# Engineering an antibody Fv against tubulin-specific chaperone A

The target is tubulin-specific chaperone A from *Araneus ventricosus*.

Target sequence: MTEDTGVLIKRKRAALRTVVIKYIQQLEKELKKNEPDDGEVEALLEHLSEKFESLNVVDRECENLYKPEEIDKELEVAEQ

Starting Fv, with VH and VL each numbered sequentially: VH: EVQLVESGGGLVKPGGSLKLSCAASGFTLGFGIMSWVRQTPEKRLEWVAMIIADGLFKYYPDSVKGRFTISRDNAKNTLYLQMSSLRSEDTAMYYCARAAGVFKPTYWGQGTLVTVSA VL: DIQMTQSPASQSASLGESVTITCLASQTIKSRLAWYQQKPGKSPQLLIYAASNLADGVPSRFSGSGSGTKFSFKISSLQAEDFVSYYCQQQSYTSWTFGGGTKLEIK

Folding the sequences together gives this model.
């Protein structure tokens, strides 16, 4: 049951990353035009800012999936 | 209150390197435009680096491309300009500048002087 | 690259007169234009943004107009402190370009 929660959070992160990549590609394409649409650029920048904030929240949720015992074990391995 | 404070200017010899810093307060660097602009001894104003969209895109004029690198440290809320292969024509007052968008007000620091001389 | 041609390079005038400074863009920049005042030894100070909007604290004797490729900046009723240098600037997300500047000198 709790494993399904972890899968859903990781799926949400992957979906957000896909949306962010799409907005980055759209913004890059618009900025390469001779006469970029200022409204489109500003809208894409605002969408990216919002999605970056959402992605940061989901990344923290992914970090919190580990139990304290698992975190301590991983820190011990990383420290040697 | 938006404030920008540049530092790191000084005297260097041709071919040398220098790294400028711009400490920002009153706003986060975020997705707006951050720019380095220089003023030559002849009083010409020239942008030399631009970073937008939280660092996703960086732009340079041909005169400095390959020699200057703009970067930022979000944790320190600080913008940087790494200059290398410096030439005498790079002698200028270097300003850090910010605009939230292309129809928004610009904010400028007080500048830091870079002198490139033998 | 967008080029900005600012004229005149220098202008003499008397107190109380009006002056107009012009900037021409090499391609349309819509209203993405700013005007700056620069006193000796100081950084540029924003006067006008988005072609016609006065920045906070700027006296109403300063005004800007235009769109597309031709822009005008006017100072009405010149004061002693106005005899300094002025620059226009185009703003885009990929470059900034400045005019060559105009030095105002008192007659």
């Amino acid at each position: 049951m709790t494993e399904d929660t972890g899968v859903l959070i990781k799926r949400k992160r992957a979906a957000l990353r896909t949306v962010v990549i799409k907005y980055i590609q759209q913004l890059e394409k618009e900025l390469k035009k001779n006469e970029p649409d200022d409204g489109e650029v500003e809208a894409l920048l605002e969408h990216l800012s919002e999605k970056f904030e959402s992605l940061n929240v989901v990344d923290r949720e992914c970090e919190n999936l580990y139990k304290p015992e698992e975190i301590d074990k991983e820190l011990e391995v990383a420290e040697q | 209150e938006v404030q920008l404070v540049e530092s790191g200017g000084g005297l260097v010899k041709p071919g040398g390197s220098l790294k400028l810093s711009c400490a920002a307060s009153g706003f986060t660097l975020g997705f707006g435009i951050m720019s380095w602009v220089r003023q030559t001894p002849e009083k010409r104003l020239e942008w030399v680096a631009m970073i937008i969209a939280d660092g996703l895109f960086k732009y340079y004029p041909d005169s400095v491309k390959g020699r200057f690198t703009i970067s930022r440290d979000n944790a320190k809320n600080t913008l940087y300009l790494q200059m290398s292969s410096l030439r005498s024509e790079d002698t200028a007052m270097y300003y850090c500048a910010r605009a939230a968008g292309v129809f928004k007000p610009t904010y400028w620091g007080q500048g830091t002087l870079v002198t490139v001389s033998a | 690259d967008i080029q900005m041609t600012q004229s005149p390079a220098s202008q003499s005038a008397s107190l109380g007169e009006s002056v107009t400074i012009t900037c021409l863009a090499s391609q349309t920049i819509k209203s993405r234009l700013a005007w700056y005042q620069q006193k000796p030894g100081k950084s540029p100070q924003l006067l006008i943004y988005a072609a016609s909007n006065l920045a906070d604290g700027v006296p109403s004797r300063f005004s800007g107009s235009g769109s597309g490729t031709k822009f005008s900046f006017k100072i009405s009723s010149l004061q002693a402190e106005d005899f300094v240098s002025y620059y226009c600037q185009q703003q885009s997300y990929t470059s900034w370009t400045f005019g060559g500047g105009t030095k105002l000198e008192i007659k």

All structures and binding outcomes here are computed predictions, not measurements.

## 1. VH V102F

The first mutant carries VH V102F in CDR-H3, and its predicted affinity is lower than the starting design's. Valine grazes target D38 and E42, while phenylalanine only brushes target V41, E42 and L45. VL Y93 loses its hydrogen bond to target E42 and its packing against L45, suggesting that the added ring disturbs a useful neighbour.

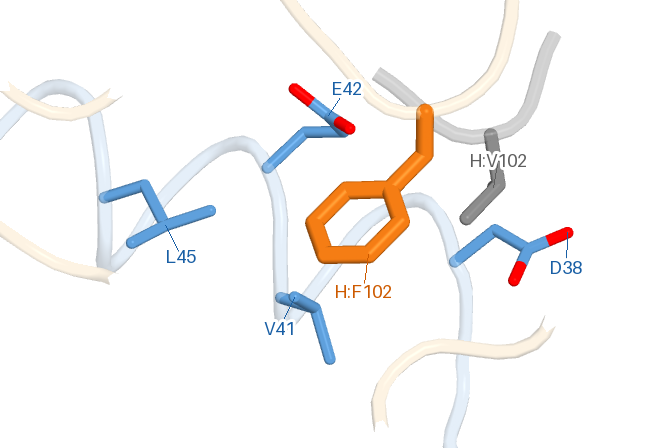
VH V102F beside target D38, V41, E42 and L45, with the old side chain gray, the new one orange and target residues blue. These views use one predicted model apiece and draw its polar contacts as dashes; the text follows the consensus of the predictions, so the two can differ.

## 2. VL Y93W

The VL Y93W form is predicted to perform better than the starting design. This CDR-L3 tyrosine lies against target L31, V41 and L45 and hydrogen-bonds to E42. Tryptophan keeps the hydrophobic contacts, packs against target E42 and hydrogen-bonds to D38. VH I52 also gains packing with target L31, and VH V102 with target D38. A broad indole with an NH donor plausibly suits this partly hydrophobic, partly acidic surface. The substitution is kept.

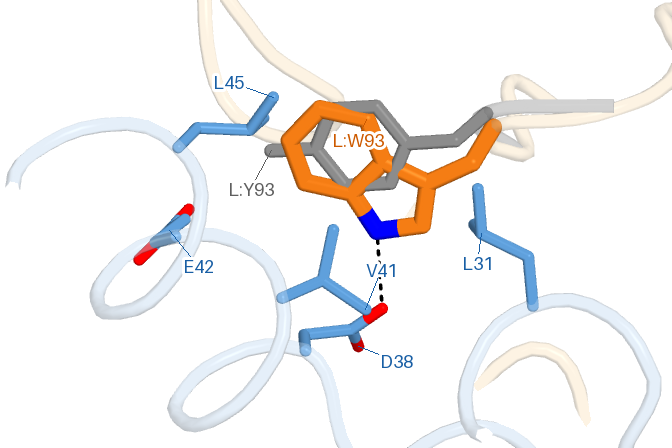
VL Y93W beside target L31, D38, V41, E42 and L45.

## 3. VL K30T and W93V

With VL K30T and W93V, the modelled complex seems far more loosely bound. Threonine lacks the charge behind the CDR-L1 lysine's salt bridge to target D38, and valine lacks the indole's reach and donor. No reliable pose emerges, so the new contacts are unknown and neither substitution can be singled out.

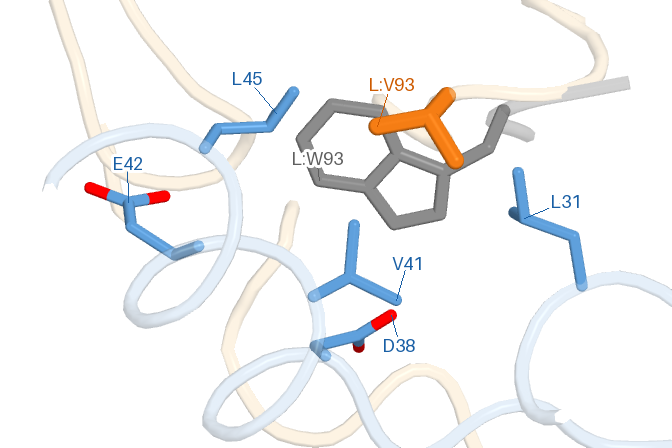
VL W93V with target L31, D38, V41, E42 and L45.

## 4. VH L56F and Y59M, VL R32S

For the mutant combining VH L56F, VH Y59M and VL R32S, predicted affinity falls steeply. In CDR-H2, VH F56 keeps target I24 and reaches F52, while VH M59 loses a faint contact with target L31. In CDR-L1, serine gives up arginine's packing and salt bridge with target D38, a likely but unisolated cause of the fall.

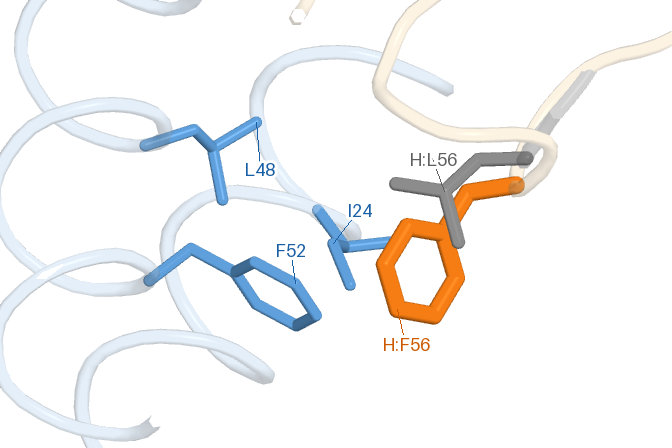
VH L56F beside target I24, L48 and F52.

## 5. VH G101S

Against the best design so far, VH G101S is predicted to leave binding about unchanged. The CDR-H3 glycine makes no lasting contact, whereas serine touches and hydrogen-bonds to target E42. The cost of shedding water may offset that bond. Glycine stays.

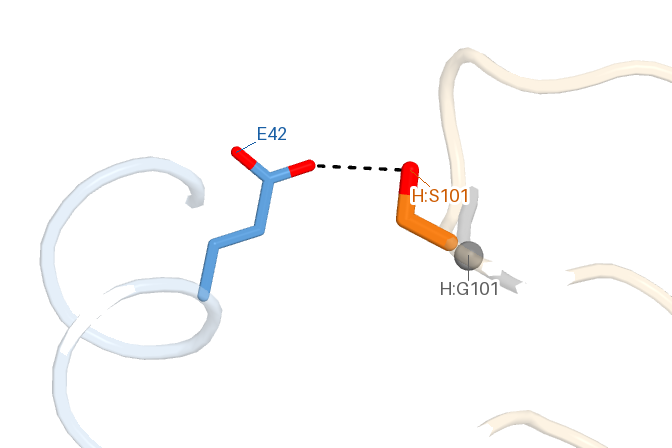
VH G101S beside target E42.

## 6. VH F31L, VL T28N

This mutant carries VH F31L and VL T28N, and its predicted affinity decreases. The CDR-H1 phenylalanine rests on target L48, S49 and F52, and leucine keeps these and adds L45. In CDR-L1, asparagine only skims target E35, where threonine packs. Either the missing ring or that lighter contact could be responsible.

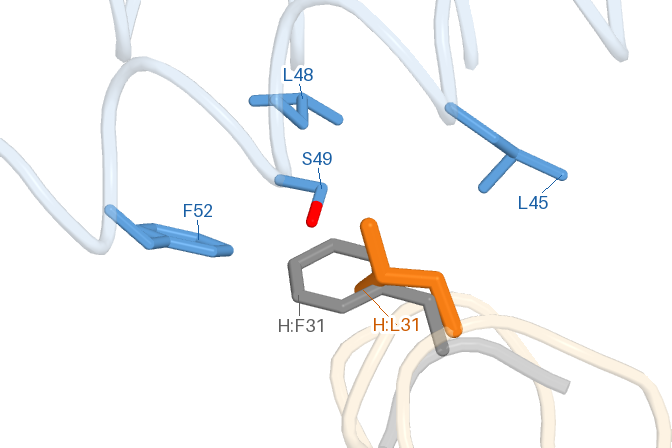
VH F31L beside target L45, L48, S49 and F52.

## 7. VH F31I, L56Y and F57W

The form with VH F31I, L56Y and F57W is expected to perform far worse than the best design so far. Isoleucine retains target S49 but loses L48 and F52. Tyrosine still meets target I24, and tryptophan adds target I24 and L48 to phenylalanine's L27, E28 and L31. Extra bulk in CDR-H2 apparently fails to replace the hydrophobic packing lost in CDR-H1.

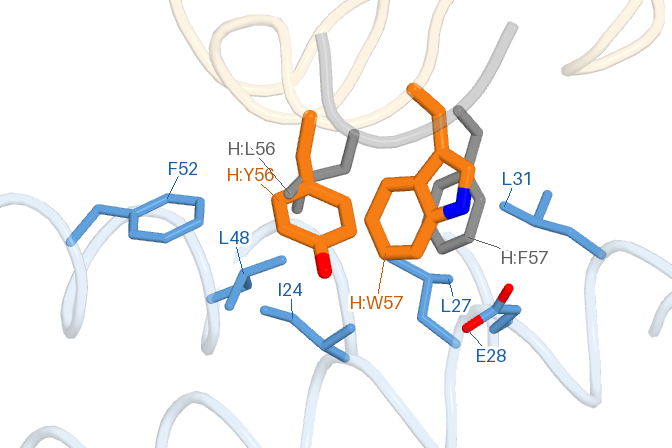
VH F57W and L56Y beside target I24, L27, E28, L31, L48 and F52.

## 8. VH F57N, VL R32S

With VH F57N and VL R32S, the computed complex seems much more weakly held. The pair removes both the ring covering target L27, E28 and L31 and a salt bridge to target D38. Both losses may matter, but the pose is too uncertain to assign new contacts.

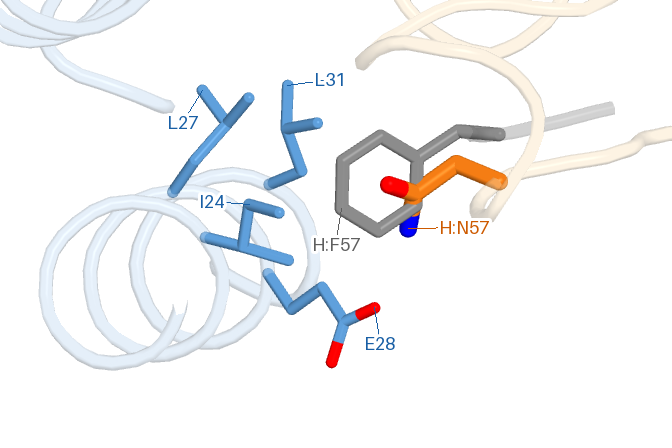
VH F57N with target I24, L27, E28 and L31.

## 9. VH D54N and L56F

For the VH D54N and L56F mutant, predicted affinity rises. Leucine packs only against target I24, whereas phenylalanine spans I24 and F52. Asparagine removes a negative charge and touches target F52 more lightly than aspartate does, while VL T94 loses its packing with target L31. The ring's wider hydrophobic reach is a plausible benefit, though the charge change may contribute. Both substitutions are carried forward.

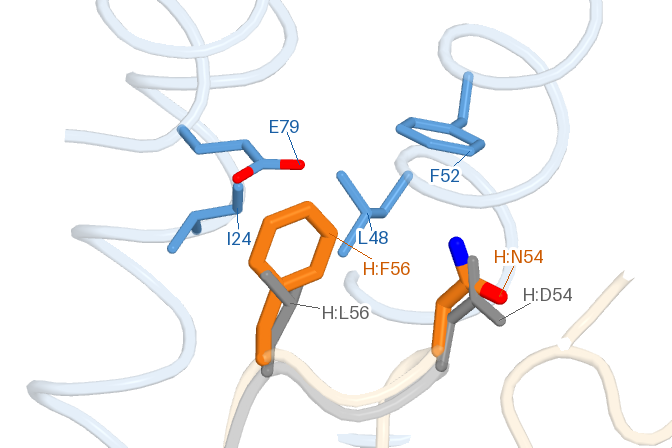
VH L56F and D54N beside target I24, L48, F52 and E79.

## 10. VH F56Y and F57R, VL R32V

Together, VH F56Y, VH F57R and VL R32V are predicted to make a far poorer binder. The pose changes. Tyrosine meets target E28, L31 and K32 instead of I24 and F52. VH R57 loses target I24, L27 and E28, packs against L31 and P36, and hydrogen-bonds to the target backbone at L31 and K33. Valine loses the salt bridge to target D38. The new bonds seem a poor exchange for the old contacts.

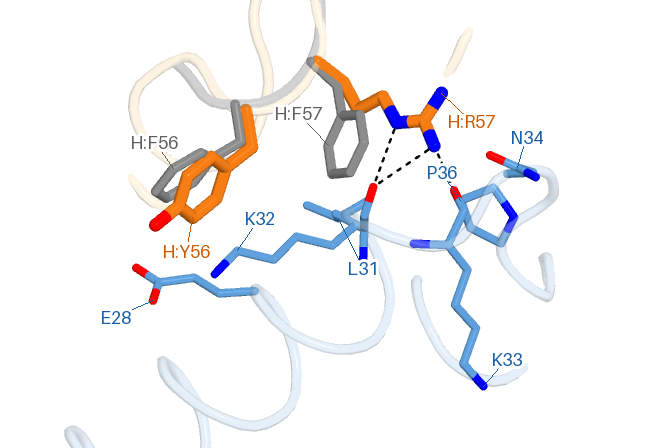
VH F57R and F56Y near target E28, L31, K32, K33, N34 and P36, with the old binder laid onto the new pose.

## 11. VL T28W

This mutant carries VL T28W, and its predicted affinity roughly matches that of the best design so far. Threonine now only grazes target E35, as does tryptophan, so the larger side chain appears to find nothing more to hold. Threonine stays.

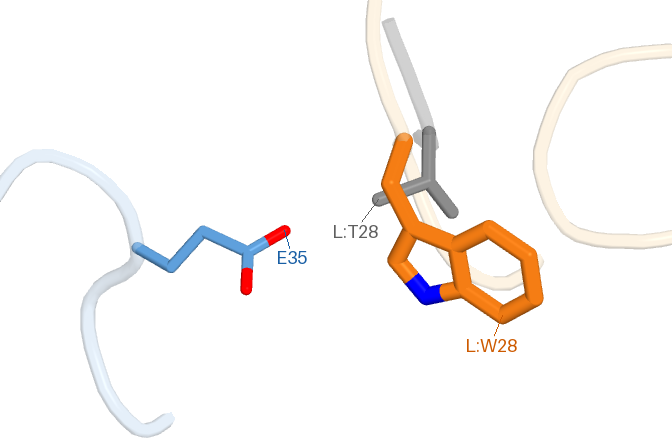
VL T28W beside target E35.

## 12. VH F31Y and F56L

The VH F31Y and F56L form is predicted to perform worse against the target. Tyrosine keeps target L48, S49 and F52 and adds L45, while leucine retains target I24 but loses F52. The cost could come from that lost contact or from placing a hydroxyl on a hydrophobic patch.

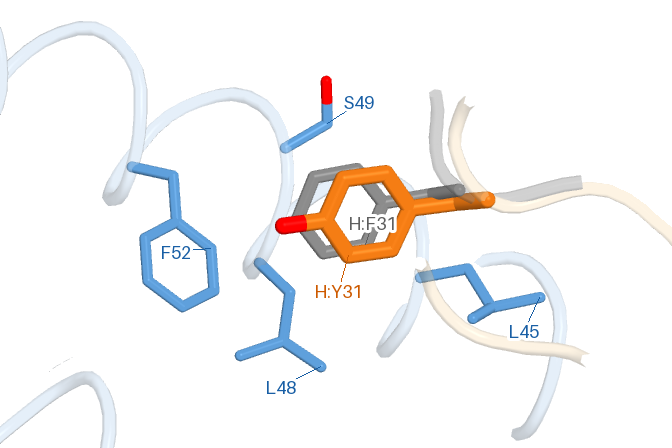
VH F31Y beside target L45, L48, S49 and F52.

## 13. VH I52L, G101S and F103L

With VH I52L, G101S and F103L, the modelled complex seems more tightly bound. In CDR-H2, VH L52 keeps target L31 and adds L45. Serine again hydrogen-bonds to target E42, VH L103 eases away from target D38, and VL R32 gains a hydrogen bond to the backbone of target P36. Serine alone is about neutral in mutant 5, so the gain probably needs at least one of the leucines. All three substitutions are kept.

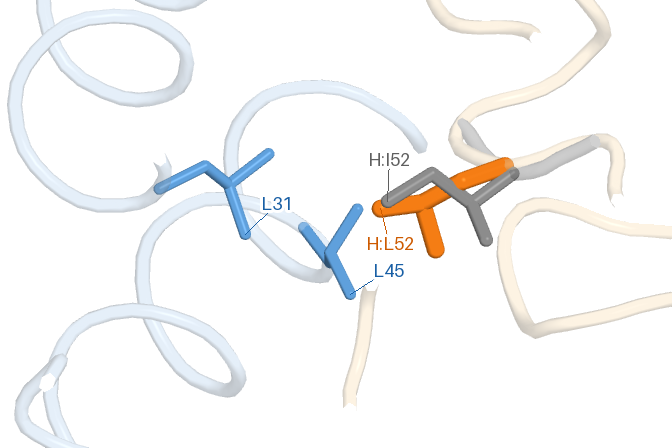
VH I52L beside target L31 and L45.

## 14. VH S101G, VL W93Y

For the double reversion VH S101G and VL W93Y, predicted affinity falls. Glycine loses serine's hold on target E42. Tyrosine keeps target L31, V41 and L45 but lacks the indole's packing with E42 and bond to D38. VL R32 also loses its bond to target P36. The polar contacts seem to matter collectively, although their shares cannot be separated.

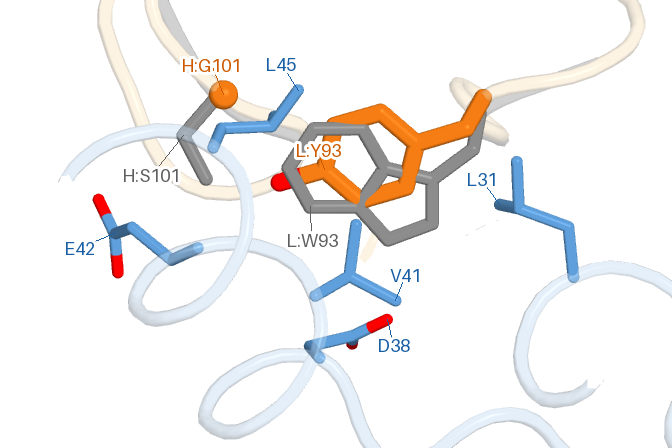
VL W93Y and VH S101G beside target L31, D38, V41, E42 and L45.

## 15. VH N54I and F56L

Against the best design so far, VH N54I and F56L are predicted to give a poorer binder. Isoleucine sits more firmly on target F52 than asparagine does, and VL K30 gains a salt bridge to target E35. Leucine, however, keeps only target I24, losing F52. As in mutant 12, this suggests that the ring at VH 56 is valuable.

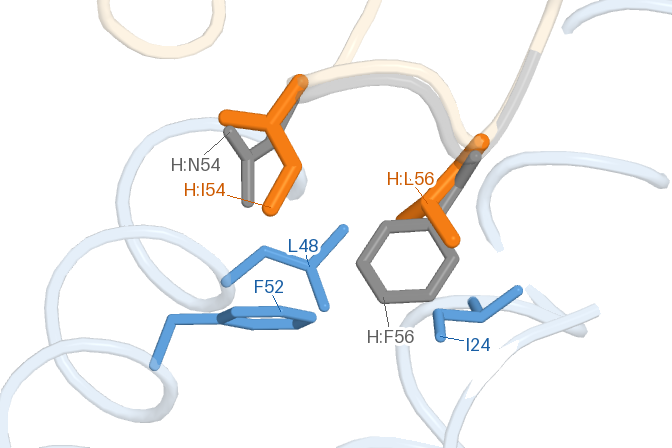
VH F56L and N54I beside target I24, L48 and F52.

## 16. VH F31W, N54Y and F57I

This mutant carries VH F31W, N54Y and F57I, and its computed affinity decreases. Tryptophan adds target L45, and tyrosine firms up contact with target F52. Isoleucine keeps target L27 and E28 but loses L31, and VH L52 loses both target L31 and L45. Uncovering target L31 may outweigh the added aromatic packing.

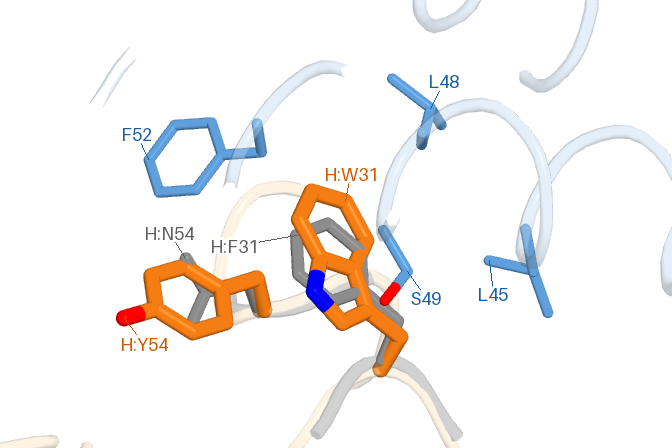
VH F31W and N54Y beside target L45, L48, S49 and F52.

## 17. VH F31L

The VH F31L form is predicted to perform worse than the best design so far. Leucine keeps target S49 and gains L45 but loses L48 and F52. This lone substitution isolates a preference for phenylalanine. Leucine retains those contacts in mutant 6, which also fares worse, so the flat ring's fit may matter as well as its reach.

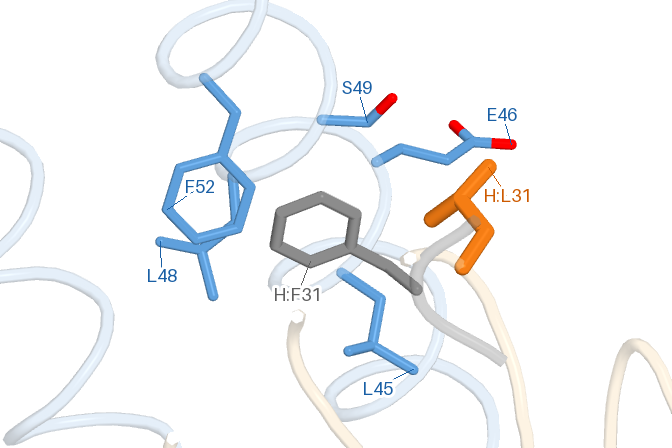
VH F31L beside target L45, E46, L48, S49 and F52.

## The resulting design

The best design overall is mutant 13, which carries VH I52L, D54N, L56F, G101S and F103L with VL Y93W. It has a confidently modelled interface and is predicted to bind far better than the starting Fv.

Final sequences: VH: EVQLVESGGGLVKPGGSLKLSCAASGFTLGFGIMSWVRQTPEKRLEWVAMILANGFFKYYPDSVKGRFTISRDNAKNTLYLQMSSLRSEDTAMYYCARAASVLKPTYWGQGTLVTVSA VL: DIQMTQSPASQSASLGESVTITCLASQTIKSRLAWYQQKPGKSPQLLIYAASNLADGVPSRFSGSGSGTKFSFKISSLQAEDFVSYYCQQQSWTSWTFGGGTKLEIK

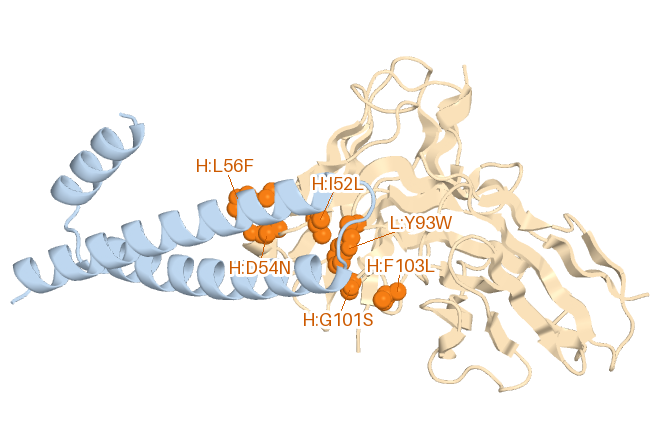
The whole final complex, with the target pale blue, the binder pale orange and side chains that differ from the start as orange spheres.

## What this target wants from a binder

The predictions favor aromatic cover for the hydrophobic faces of the target's helices: VH F31 on target L48 and F52, VH F56 across target I24 and F52, and VH F57 over target L27 and L31. The aliphatic VH L52 adds packing against target L31 and L45.

At the neighbouring acidic patch, they favor hydrogen-bond donors and positive charge. VL W93 combines broad packing with a bond to target D38, and VL R32 forms a salt bridge to the same residue. VH S101 bonds to target E42, though it brings no clear gain alone. Single substitutions support VL W93 and VH F31, while the other preferences are inferred from combinations.

The predictions argue against replacing the rings at VH 31, 56 and 57 or VL 93 with smaller or more polar side chains, removing VL R32, or placing phenylalanine at VH 102. Added bulk at VL 28 offers no evident benefit, and new contacts tend not to pay when they cost the central packing.